Redesigning a minibinder against a bacterial peptidylprolyl isomerase

The target is a peptidylprolyl isomerase from Pseudomonadota, and the sequence shown may be one domain of it.

Target sequence: MKRIHHRHGLLLAVLLCGSGMLAGAQQAAEEAGGTGAVATGEAVALEAASPAVDPAGNPEASTGSAEAAQAPAPATTTVILATTMGEIHIALEVERAPVTAANFLRYVDAKRFDGMTFYRAHKVSEDGRYAIVQGGLQNRSDKVFKPIAHESPRQTGLSHVDGAISMAREAPGTATADFFIVVGDLVSMDGTPDGSDPGYAVFGRVVQGMDVVRAMLELPRSPEARHPAMKGQMLAEPVKVLTARRAPGQ

Starting minibinder, 89 residues: MIEKVREFLERGDEFDYSEAKREVLEIIAEVDDDDLILRVLRRYYRILKSITGDPEEAESRFYSVLLKYPGSGDPEFKRAVSEMLEEER

Modelled complex:
Amino acid sequence: MKRIHHRHGLLLAVLLCGSGMLAGAQQAAEEAGGTGAVATGEAVALEAASPAVDPAGNPEASTGSAEAAQAPAPATTTVILATTMGEIHIALEVERAPVTAANFLRYVDAKRFDGMTFYRAHKVSEDGRYAIVQGGLQNRSDKVFKPIAHESPRQTGLSHVDGAISMAREAPGTATADFFIVVGDLVSMDGTPDGSDPGYAVFGRVVQGMDVVRAMLELPRSPEARHPAMKGQMLAEPVKVLTARRAPGQ
Amino acid sequence: MIEKVREFLERGDEFDYSEAKREVLEIIAEVDDDDLILRVLRRYYRILKSITGDPEEAESRFYSVLLKYPGSGDPEFKRAVSEMLEEER
């Protein structure tokens, strides 16, 4: 269906990155396909095979018994998003999702996330128990680095549980700078066991500030997103991220 | 697509989870009719309850798929889904 609500030469390439693709109706990607974009015929990073499932054990070393020691938890790096509504602290899975976590850190360290927004809040359930909040650079080609290789939940062992942070993208291997935070468990976003649906690349979890994320779900929506696909999802006043920084000592 | 929807709605209750998910996702991607999609979603939720035996797991899997339906952001459609789920609980 052609839609006539022109944005007048805009801009909008990014709104459909992430979950809920509007396959047949969308043509917003032209700006993302601009000139000089680095070629993509070749995968940049090797597929990241996660180590086998982490053994679950109980550390009982103080007794001197032969009890199995628990394996160390995978290392994380914490980033603090300072938003106009409060702080969100995110532990990034630098060992289990190294490509995706390093990508997020690239934007943090280059300060390219300073001034980004959370621009979409989708309460999938009416009561907000299942939702996503999406943010980033809205796929602006002048601010994004090259796309990254896809790290599926099947490979990483990570899952879209409450507070997970994951990459928005059109197709696998197209993720750049847009991401979403999950409210409630949305585990089918992990894809399928046979890999035919590679899911979305989970790369961390909110460890402080889910109250801020949930508050975004209650903010007014833009009335101008009248297209059925976008109805009720775009924030009327996007929430600004003033800075994104590694936590002290990270 | 109409035949695929009819088959999904009329098929017996024995479903493989991966099969049911795949069929619903295909229907959601092609059908732009909120009333028809709501019927498909009701069927899917019943299948999920049967397969999981756990209402909370069924809801999680249900909403994960609903997220991908373009109409899921519409407040009127959300209310219809909420009412449907109350009837099915």

The structures described here are predicted, and every effect on binding is likewise a computed judgement, drawn from how a structure prediction model rates the interface; nothing has been measured.

The first round makes one mutation, lysine 68 to phenylalanine, in helix 4 of the binder. In the starting design, Lys68 only grazes the target's Tyr200. With phenylalanine there, the modelled interaction gets stronger, so the mutation is kept and the new design becomes the baseline. Phe68 now lies against the target's Leu15, Met21 and Tyr200. The likely reason is that an aromatic, nonpolar side chain suits these largely hydrophobic neighbors better than a charged lysine does.

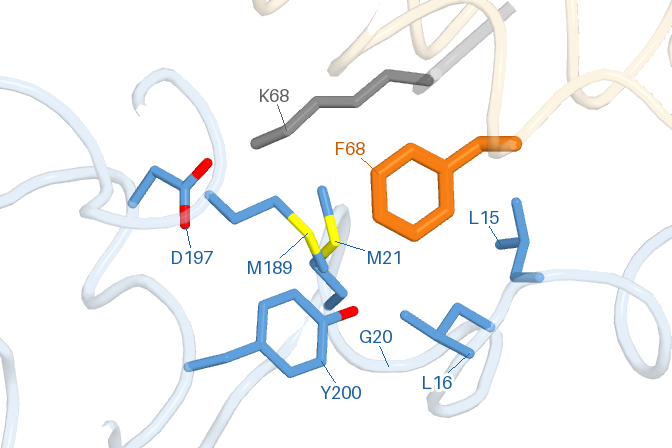
Lysine 68 (gray) to phenylalanine (orange) on the binder, with target residues including Leu15, Met21 and Tyr200 in blue. Each close-up shows one of several predicted models, with close polar atoms joined by dashes; the text follows the consensus of the predictions, so the two can differ.

The next round changes lysine 78 to glutamate, in helix 5 of the binder. Lys78 uses its side chain to hydrogen-bond to the backbone of the target's Lys123, and it also lies against the target's Glu126. The mutation reverses the charge at this spot. The predicted interaction becomes far weaker, and the baseline stays as it was. Glu78 merely brushes Lys123 and Glu126, and the hydrogen bond is gone. A negative side chain beside the target's Glu126 probably meets repulsion where lysine found attraction. Because this mutation is made alone, the loss can be assigned to it.

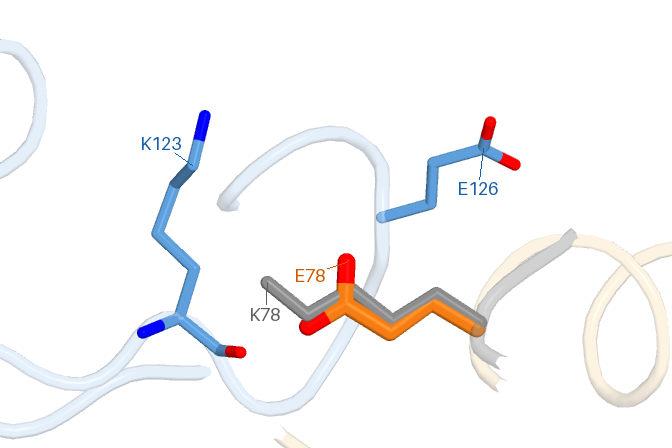
Lysine 78 to glutamate, with the old binder laid onto the new pose and the target's Lys123 and Glu126 drawn.

Three mutations come together in the following round: alanine 29 to leucine in helix 2, leucine 67 to valine in helix 4, and lysine 78 to tyrosine. In the baseline, Ala29 just reaches the target's Leu11, Leu67 sits among His122, Val124, Ile132 and Met189 of the target, and Lys78 makes the contacts already described. The combination is predicted to bind far more weakly and is dropped. Leu29 finds no lasting contact, Val67 keeps Val124 and Met189 and touches Leu186, and Tyr78 rests on Val124 instead of Glu126. The loss of lysine's charge and hydrogen bond may be the main cost, though the shorter side chain at 67 could contribute; this round cannot separate them.

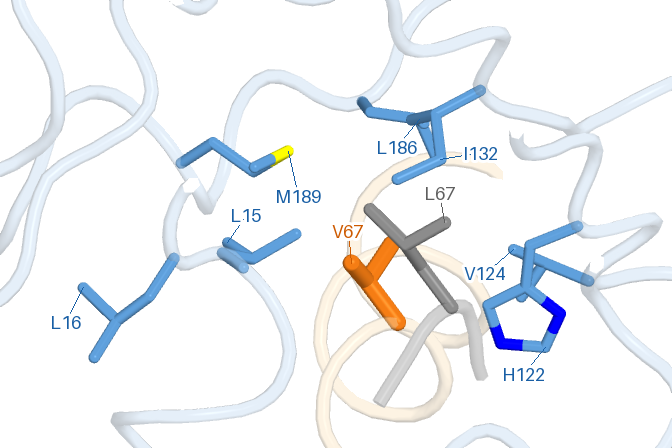
Leucine 67 to valine, with target residues including His122, Val124, Ile132 and Met189 drawn.

Another triple follows: phenylalanine 68 to tryptophan, lysine 78 to methionine, and arginine 79 to lysine, the last also in helix 5. Phe68 touches the target's Leu15, Met21 and Tyr200, Lys78 has its usual partners, and Arg79 lightly meets Glu126. The outcome is a weaker modelled interaction, and none of the three is carried forward. Trp68 keeps only Tyr200, Met78 moves onto Val124, and Lys79 still just skims Glu126. Methionine cannot replace lysine's charge, and the bulkier tryptophan seems to fit less well than phenylalanine, but the shares of blame are unknown.

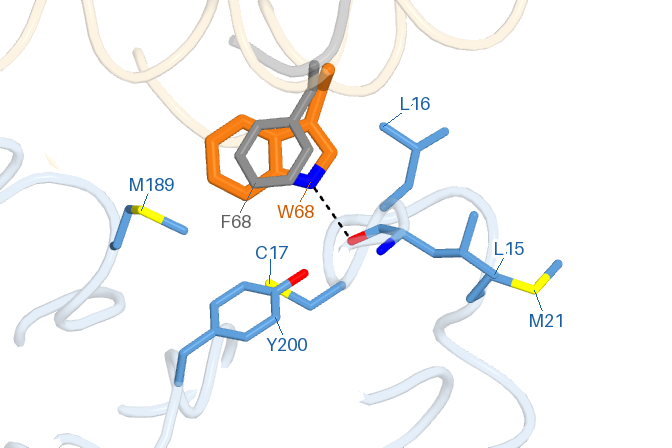
Phenylalanine 68 to tryptophan, with target residues including Leu15, Met21 and Tyr200 drawn.

The round after that combines leucine 25 to valine in helix 2, serine 64 to histidine in helix 4, and glycine 73 to aspartate in a loop. Leu25 has no steady contact with the target. Ser64 is busy: its side chain hydrogen-bonds to the backbone of the target's Leu186, Val187 and Ser188. Gly73 is only marginally in touch with the target, near His122 and Lys231. Together the changes weaken the predicted interaction, and the baseline is unchanged. His64 still hydrogen-bonds to Ser188 and reaches Met21 and Met189, but the neighboring Leu67 of the binder loses its contacts with Ile132 and Met189. A plausible reading is that histidine is too large for this position and disturbs its surroundings, although the other two mutations are not excluded.

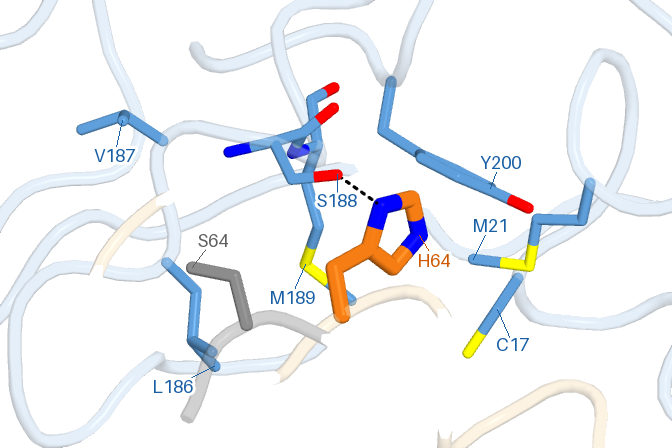
Serine 64 to histidine, with target residues including Met21, Leu186, Ser188 and Met189 drawn.

Position 64 is changed again, this time to alanine, alongside isoleucine 2 to arginine in helix 1 and proline 70 to asparagine in a loop. Ile2 has no steady target contact, while Pro70 lies against the target's Leu11 and Ala229. The prediction barely moves, and the baseline is retained. Ala64 gives up the serine's hydrogen bonds and keeps only a contact with Ser188; Asn70 holds on to Ala229 but not Leu11. The model apparently tolerates losing the hydroxyl at 64, at least in this company.

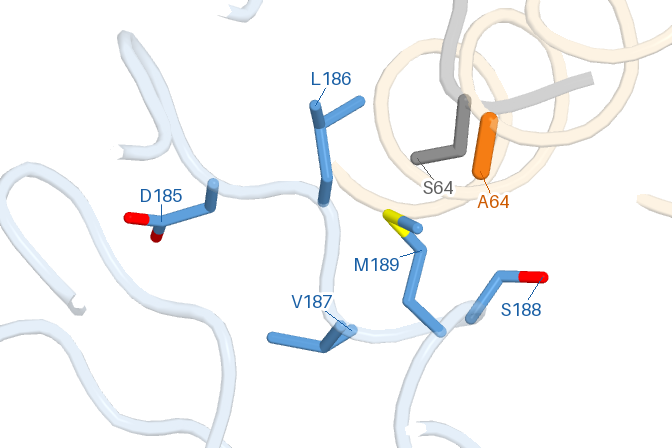
Serine 64 to alanine, with target residues including Leu186, Val187 and Ser188 drawn.

Next come tyrosine 17 to asparagine in helix 2, tyrosine 63 to glutamate in helix 4, and lysine 78 to histidine. Tyr17 hydrogen-bonds to the target's Ser188 and lies on Pro193, Tyr63 covers Val124, Ser125 and Tyr130, and Lys78 is as before. The modelled interaction collapses to far weaker, so the baseline stands. The model no longer places the binder with confidence, so no new contacts can be read at these positions. Removing two aromatic side chains and a dependable positive charge at once is a likely cause, with no way to rank the three.

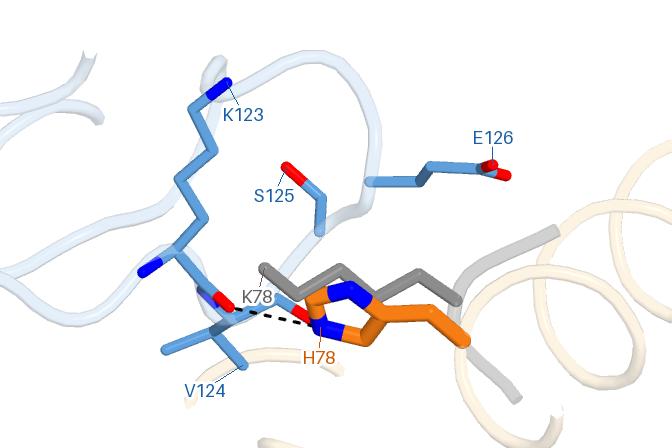
Lysine 78 to histidine, with the target's Lys123, Val124, Ser125 and Glu126 drawn.

Histidine 78 returns in a different setting, with proline 70 to tyrosine and serine 82 to asparagine, the latter in helix 5. Pro70 touches the target's Leu11 and Ala229, and Ser82 hydrogen-bonds to Glu126. Again the predicted interaction is far weaker, and all three mutations are discarded. Yet the contacts look respectable: His78 keeps the hydrogen bond to the backbone of Lys123, Asn82 keeps its bond to Glu126, and Tyr70 touches His8 and Ala229. They do not explain the size of the drop. Histidine's weaker positive charge and the bulk of Tyr70 are both candidates.

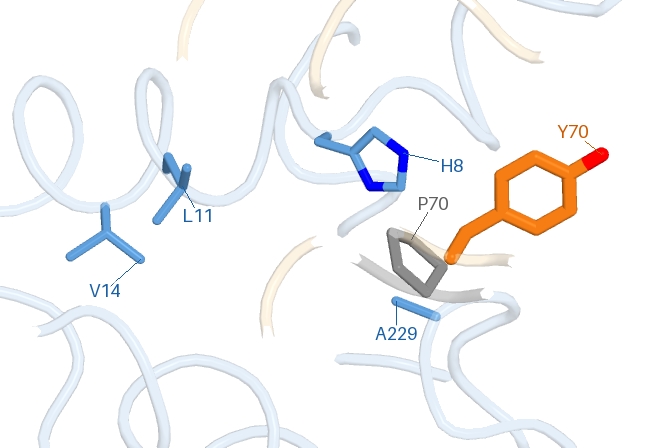
Proline 70 to tyrosine, with the target's His8, Leu11, Val14 and Ala229 drawn.

A single mutation follows, glutamate 30 to arginine, near the interface end of nothing in particular: Glu30, in helix 2, has no steady contact with the target. The result is about the same, and the baseline does not change. Arg30 makes no steady contact either, so even a full charge reversal has little to act on here.

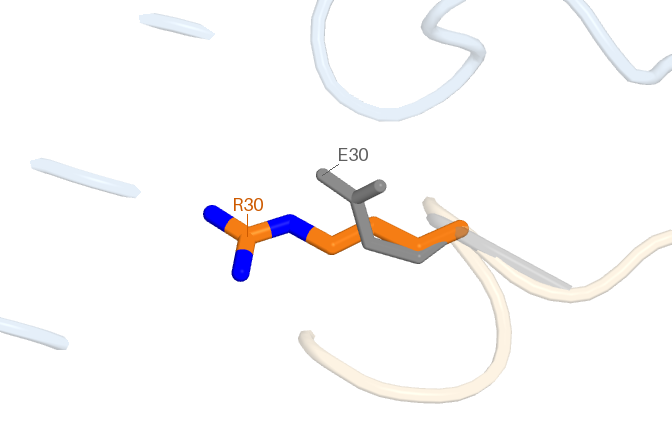
Glutamate 30 to arginine, with the old binder laid onto the new pose and no target residue close enough to be drawn.

The following round changes lysine 21 to histidine in helix 2, and tyrosine 63 to methionine and serine 64 to glycine in helix 4. Lys21 hydrogen-bonds to the target's Ser188 and forms a salt bridge with Asp197. Tyr63 and Ser64 have the contacts given earlier. The predicted interaction strengthens, and all three mutations enter the baseline. His21 hydrogen-bonds to Asp197 and touches Ser188 and Thr192; Met63 keeps Ser125 and Tyr130; Gly64 hydrogen-bonds to Ser188 through its own backbone. Elsewhere, the binder's Ser18 gains a hydrogen bond to the backbone of Asp194, while Tyr17 loses its bond to Ser188. Smaller side chains at 21 and 64 may let the helices settle better, but the gain belongs to the set.

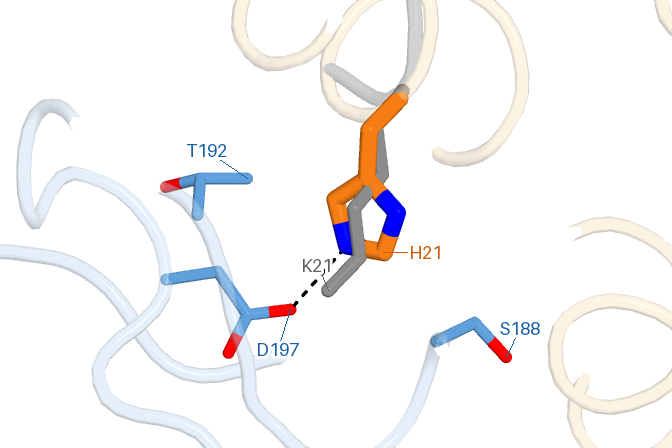
Lysine 21 to histidine, with the old binder laid onto the new pose and the target's Ser188, Thr192 and Asp197 drawn.

Now serine 18 becomes asparagine in helix 2, arginine 39 becomes glutamate in helix 3, and lysine 78 becomes arginine. Ser18 touches the target's Thr192 and Asp194 and hydrogen-bonds to the latter's backbone; Arg39 touches nothing steadily; Lys78 keeps its familiar role. The prediction is essentially level, and the baseline remains. Asn18 reproduces the serine's contacts, and Arg78 stays against Glu126 but loses the hydrogen bond to Lys123. Retaining the positive charge at 78 probably helps explain why this substitution is tolerated.

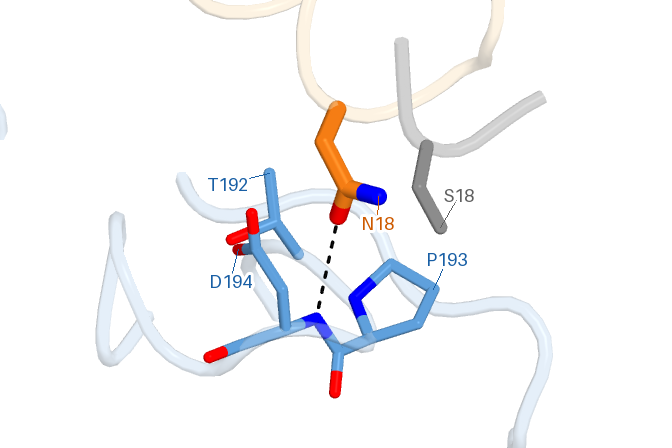
Serine 18 to asparagine, with the target's Thr192, Pro193 and Asp194 drawn.

Proline 75 to glutamate is tried alone, at a helix 5 position with no steady target contact. There is no real change, and the baseline is kept. Glu75 also stays clear of the target, which fits the flat result.

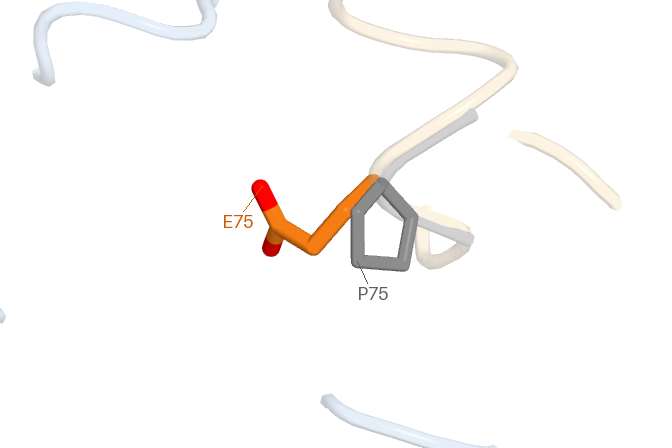
Proline 75 to glutamate, with no target residue close enough to be drawn.

Another round joins arginine 6 to glutamate in helix 1, alanine 29 to glutamate, and methionine 63 to glycine. Arg6 has no steady contact, Ala29 lies on the target's Leu12, and Met63 covers Ser125 and Tyr130. The modelled interaction becomes far weaker, and the baseline holds. Glu29 now lies against Arg7 and Leu10, while Gly63 scarcely meets Val124 and Leu186. With no side chain at 63, the binder probably loses useful cover over this patch, though the other mutations may share the cost.

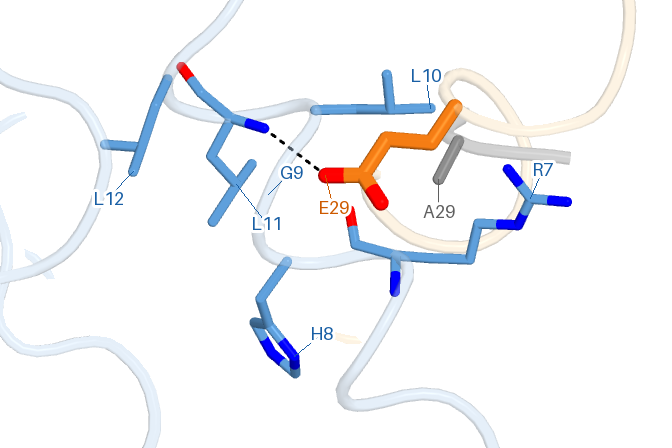
Alanine 29 to glutamate, with target residues including Arg7, Leu10 and Leu12 drawn.

Arginine 61 to lysine, in helix 4, is a conservative single change; Arg61 lies against the target's Val187. The outcome is about even, and arginine stays in the baseline. Lys61 makes the same contact, as one might expect from another long, positively charged side chain.

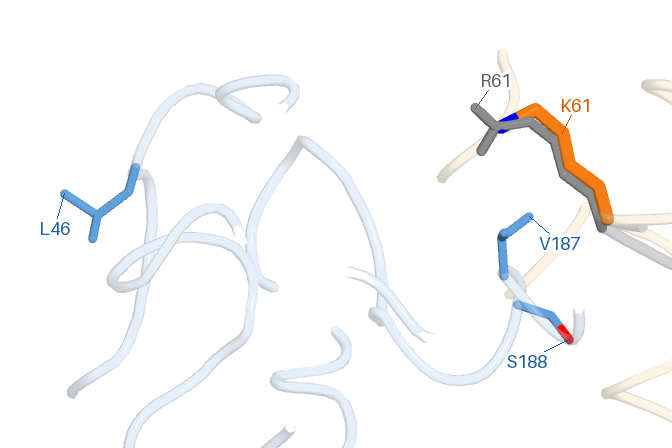
Arginine 61 to lysine, with the target's Leu46, Val187 and Ser188 drawn.

Leucine 41 to phenylalanine in helix 3 is then combined with glutamate 57 to lysine and leucine 66 to tyrosine, both in helix 4. Only Leu66 touches the target, at Val124. The predicted interaction is stronger, and the three mutations are adopted. Tyr66 still meets Val124, and Phe41 and Lys57 make no steady contact. Nearby, Ser60 regains a hydrogen bond to the backbone of Asp185. Tyrosine's larger aromatic surface may help, but the contacts do not settle which mutation matters.

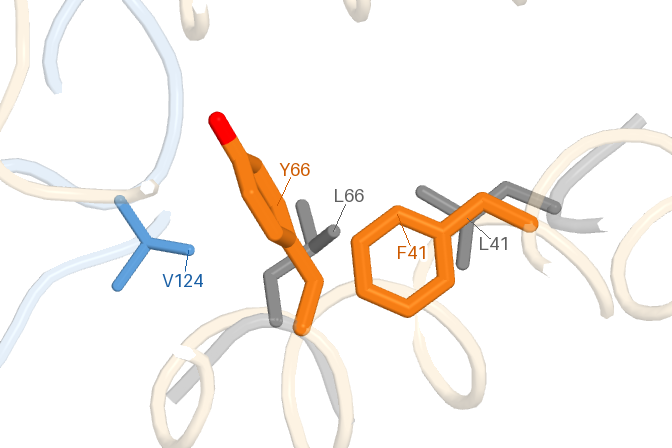
Leucine 66 to tyrosine and leucine 41 to phenylalanine, with the target's Val124 drawn.

That design is the overall best, predicted to bind far more strongly than the starting one. It carries phenylalanine 68, histidine 21, methionine 63, glycine 64, phenylalanine 41, lysine 57 and tyrosine 66.

Final minibinder: MIEKVREFLERGDEFDYSEAHREVLEIIAEVDDDDLILRVFRRYYRILKSITGDPEKAESRFMGVYLFYPGSGDPEFKRAVSEMLEEER

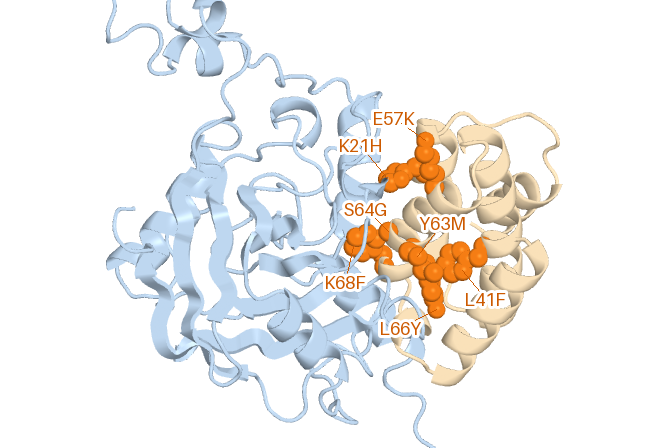
The whole final complex, with the target pale blue, the binder pale orange, and the side chains that differ from the start as orange spheres.

What the predictions favor is a binder whose helix 4 covers the target's Val124, Tyr130 and Met189 while helices 2 and 5 supply polar contacts at the edges. Position 78 wants a long, positively charged side chain beside Glu126: lysine is best supported, arginine is tolerated, and glutamate is clearly harmful. Tyrosine, methionine and histidine appear only in losing combinations. Position 68 favors phenylalanine over lysine near Tyr200, with tryptophan doubtful. Position 63 seems to need a sizeable side chain without charge, such as tyrosine or methionine; glutamate and glycine both occur in large losses. Position 64 appears to prefer something small, and position 21 accepts a histidine that can bond to Asp197. Tyrosine at 66 and leucine at 67 look sensible against Val124, though neither is proven alone. Large changes at 70 are best treated with caution, and positions without target contact, such as 30 and 75, offer little leverage. The salt bridges from the binder's Glu59 to Arg129 and from its Arg22 to Asp194 were never tested by mutation, so keeping them is prudent rather than demonstrated.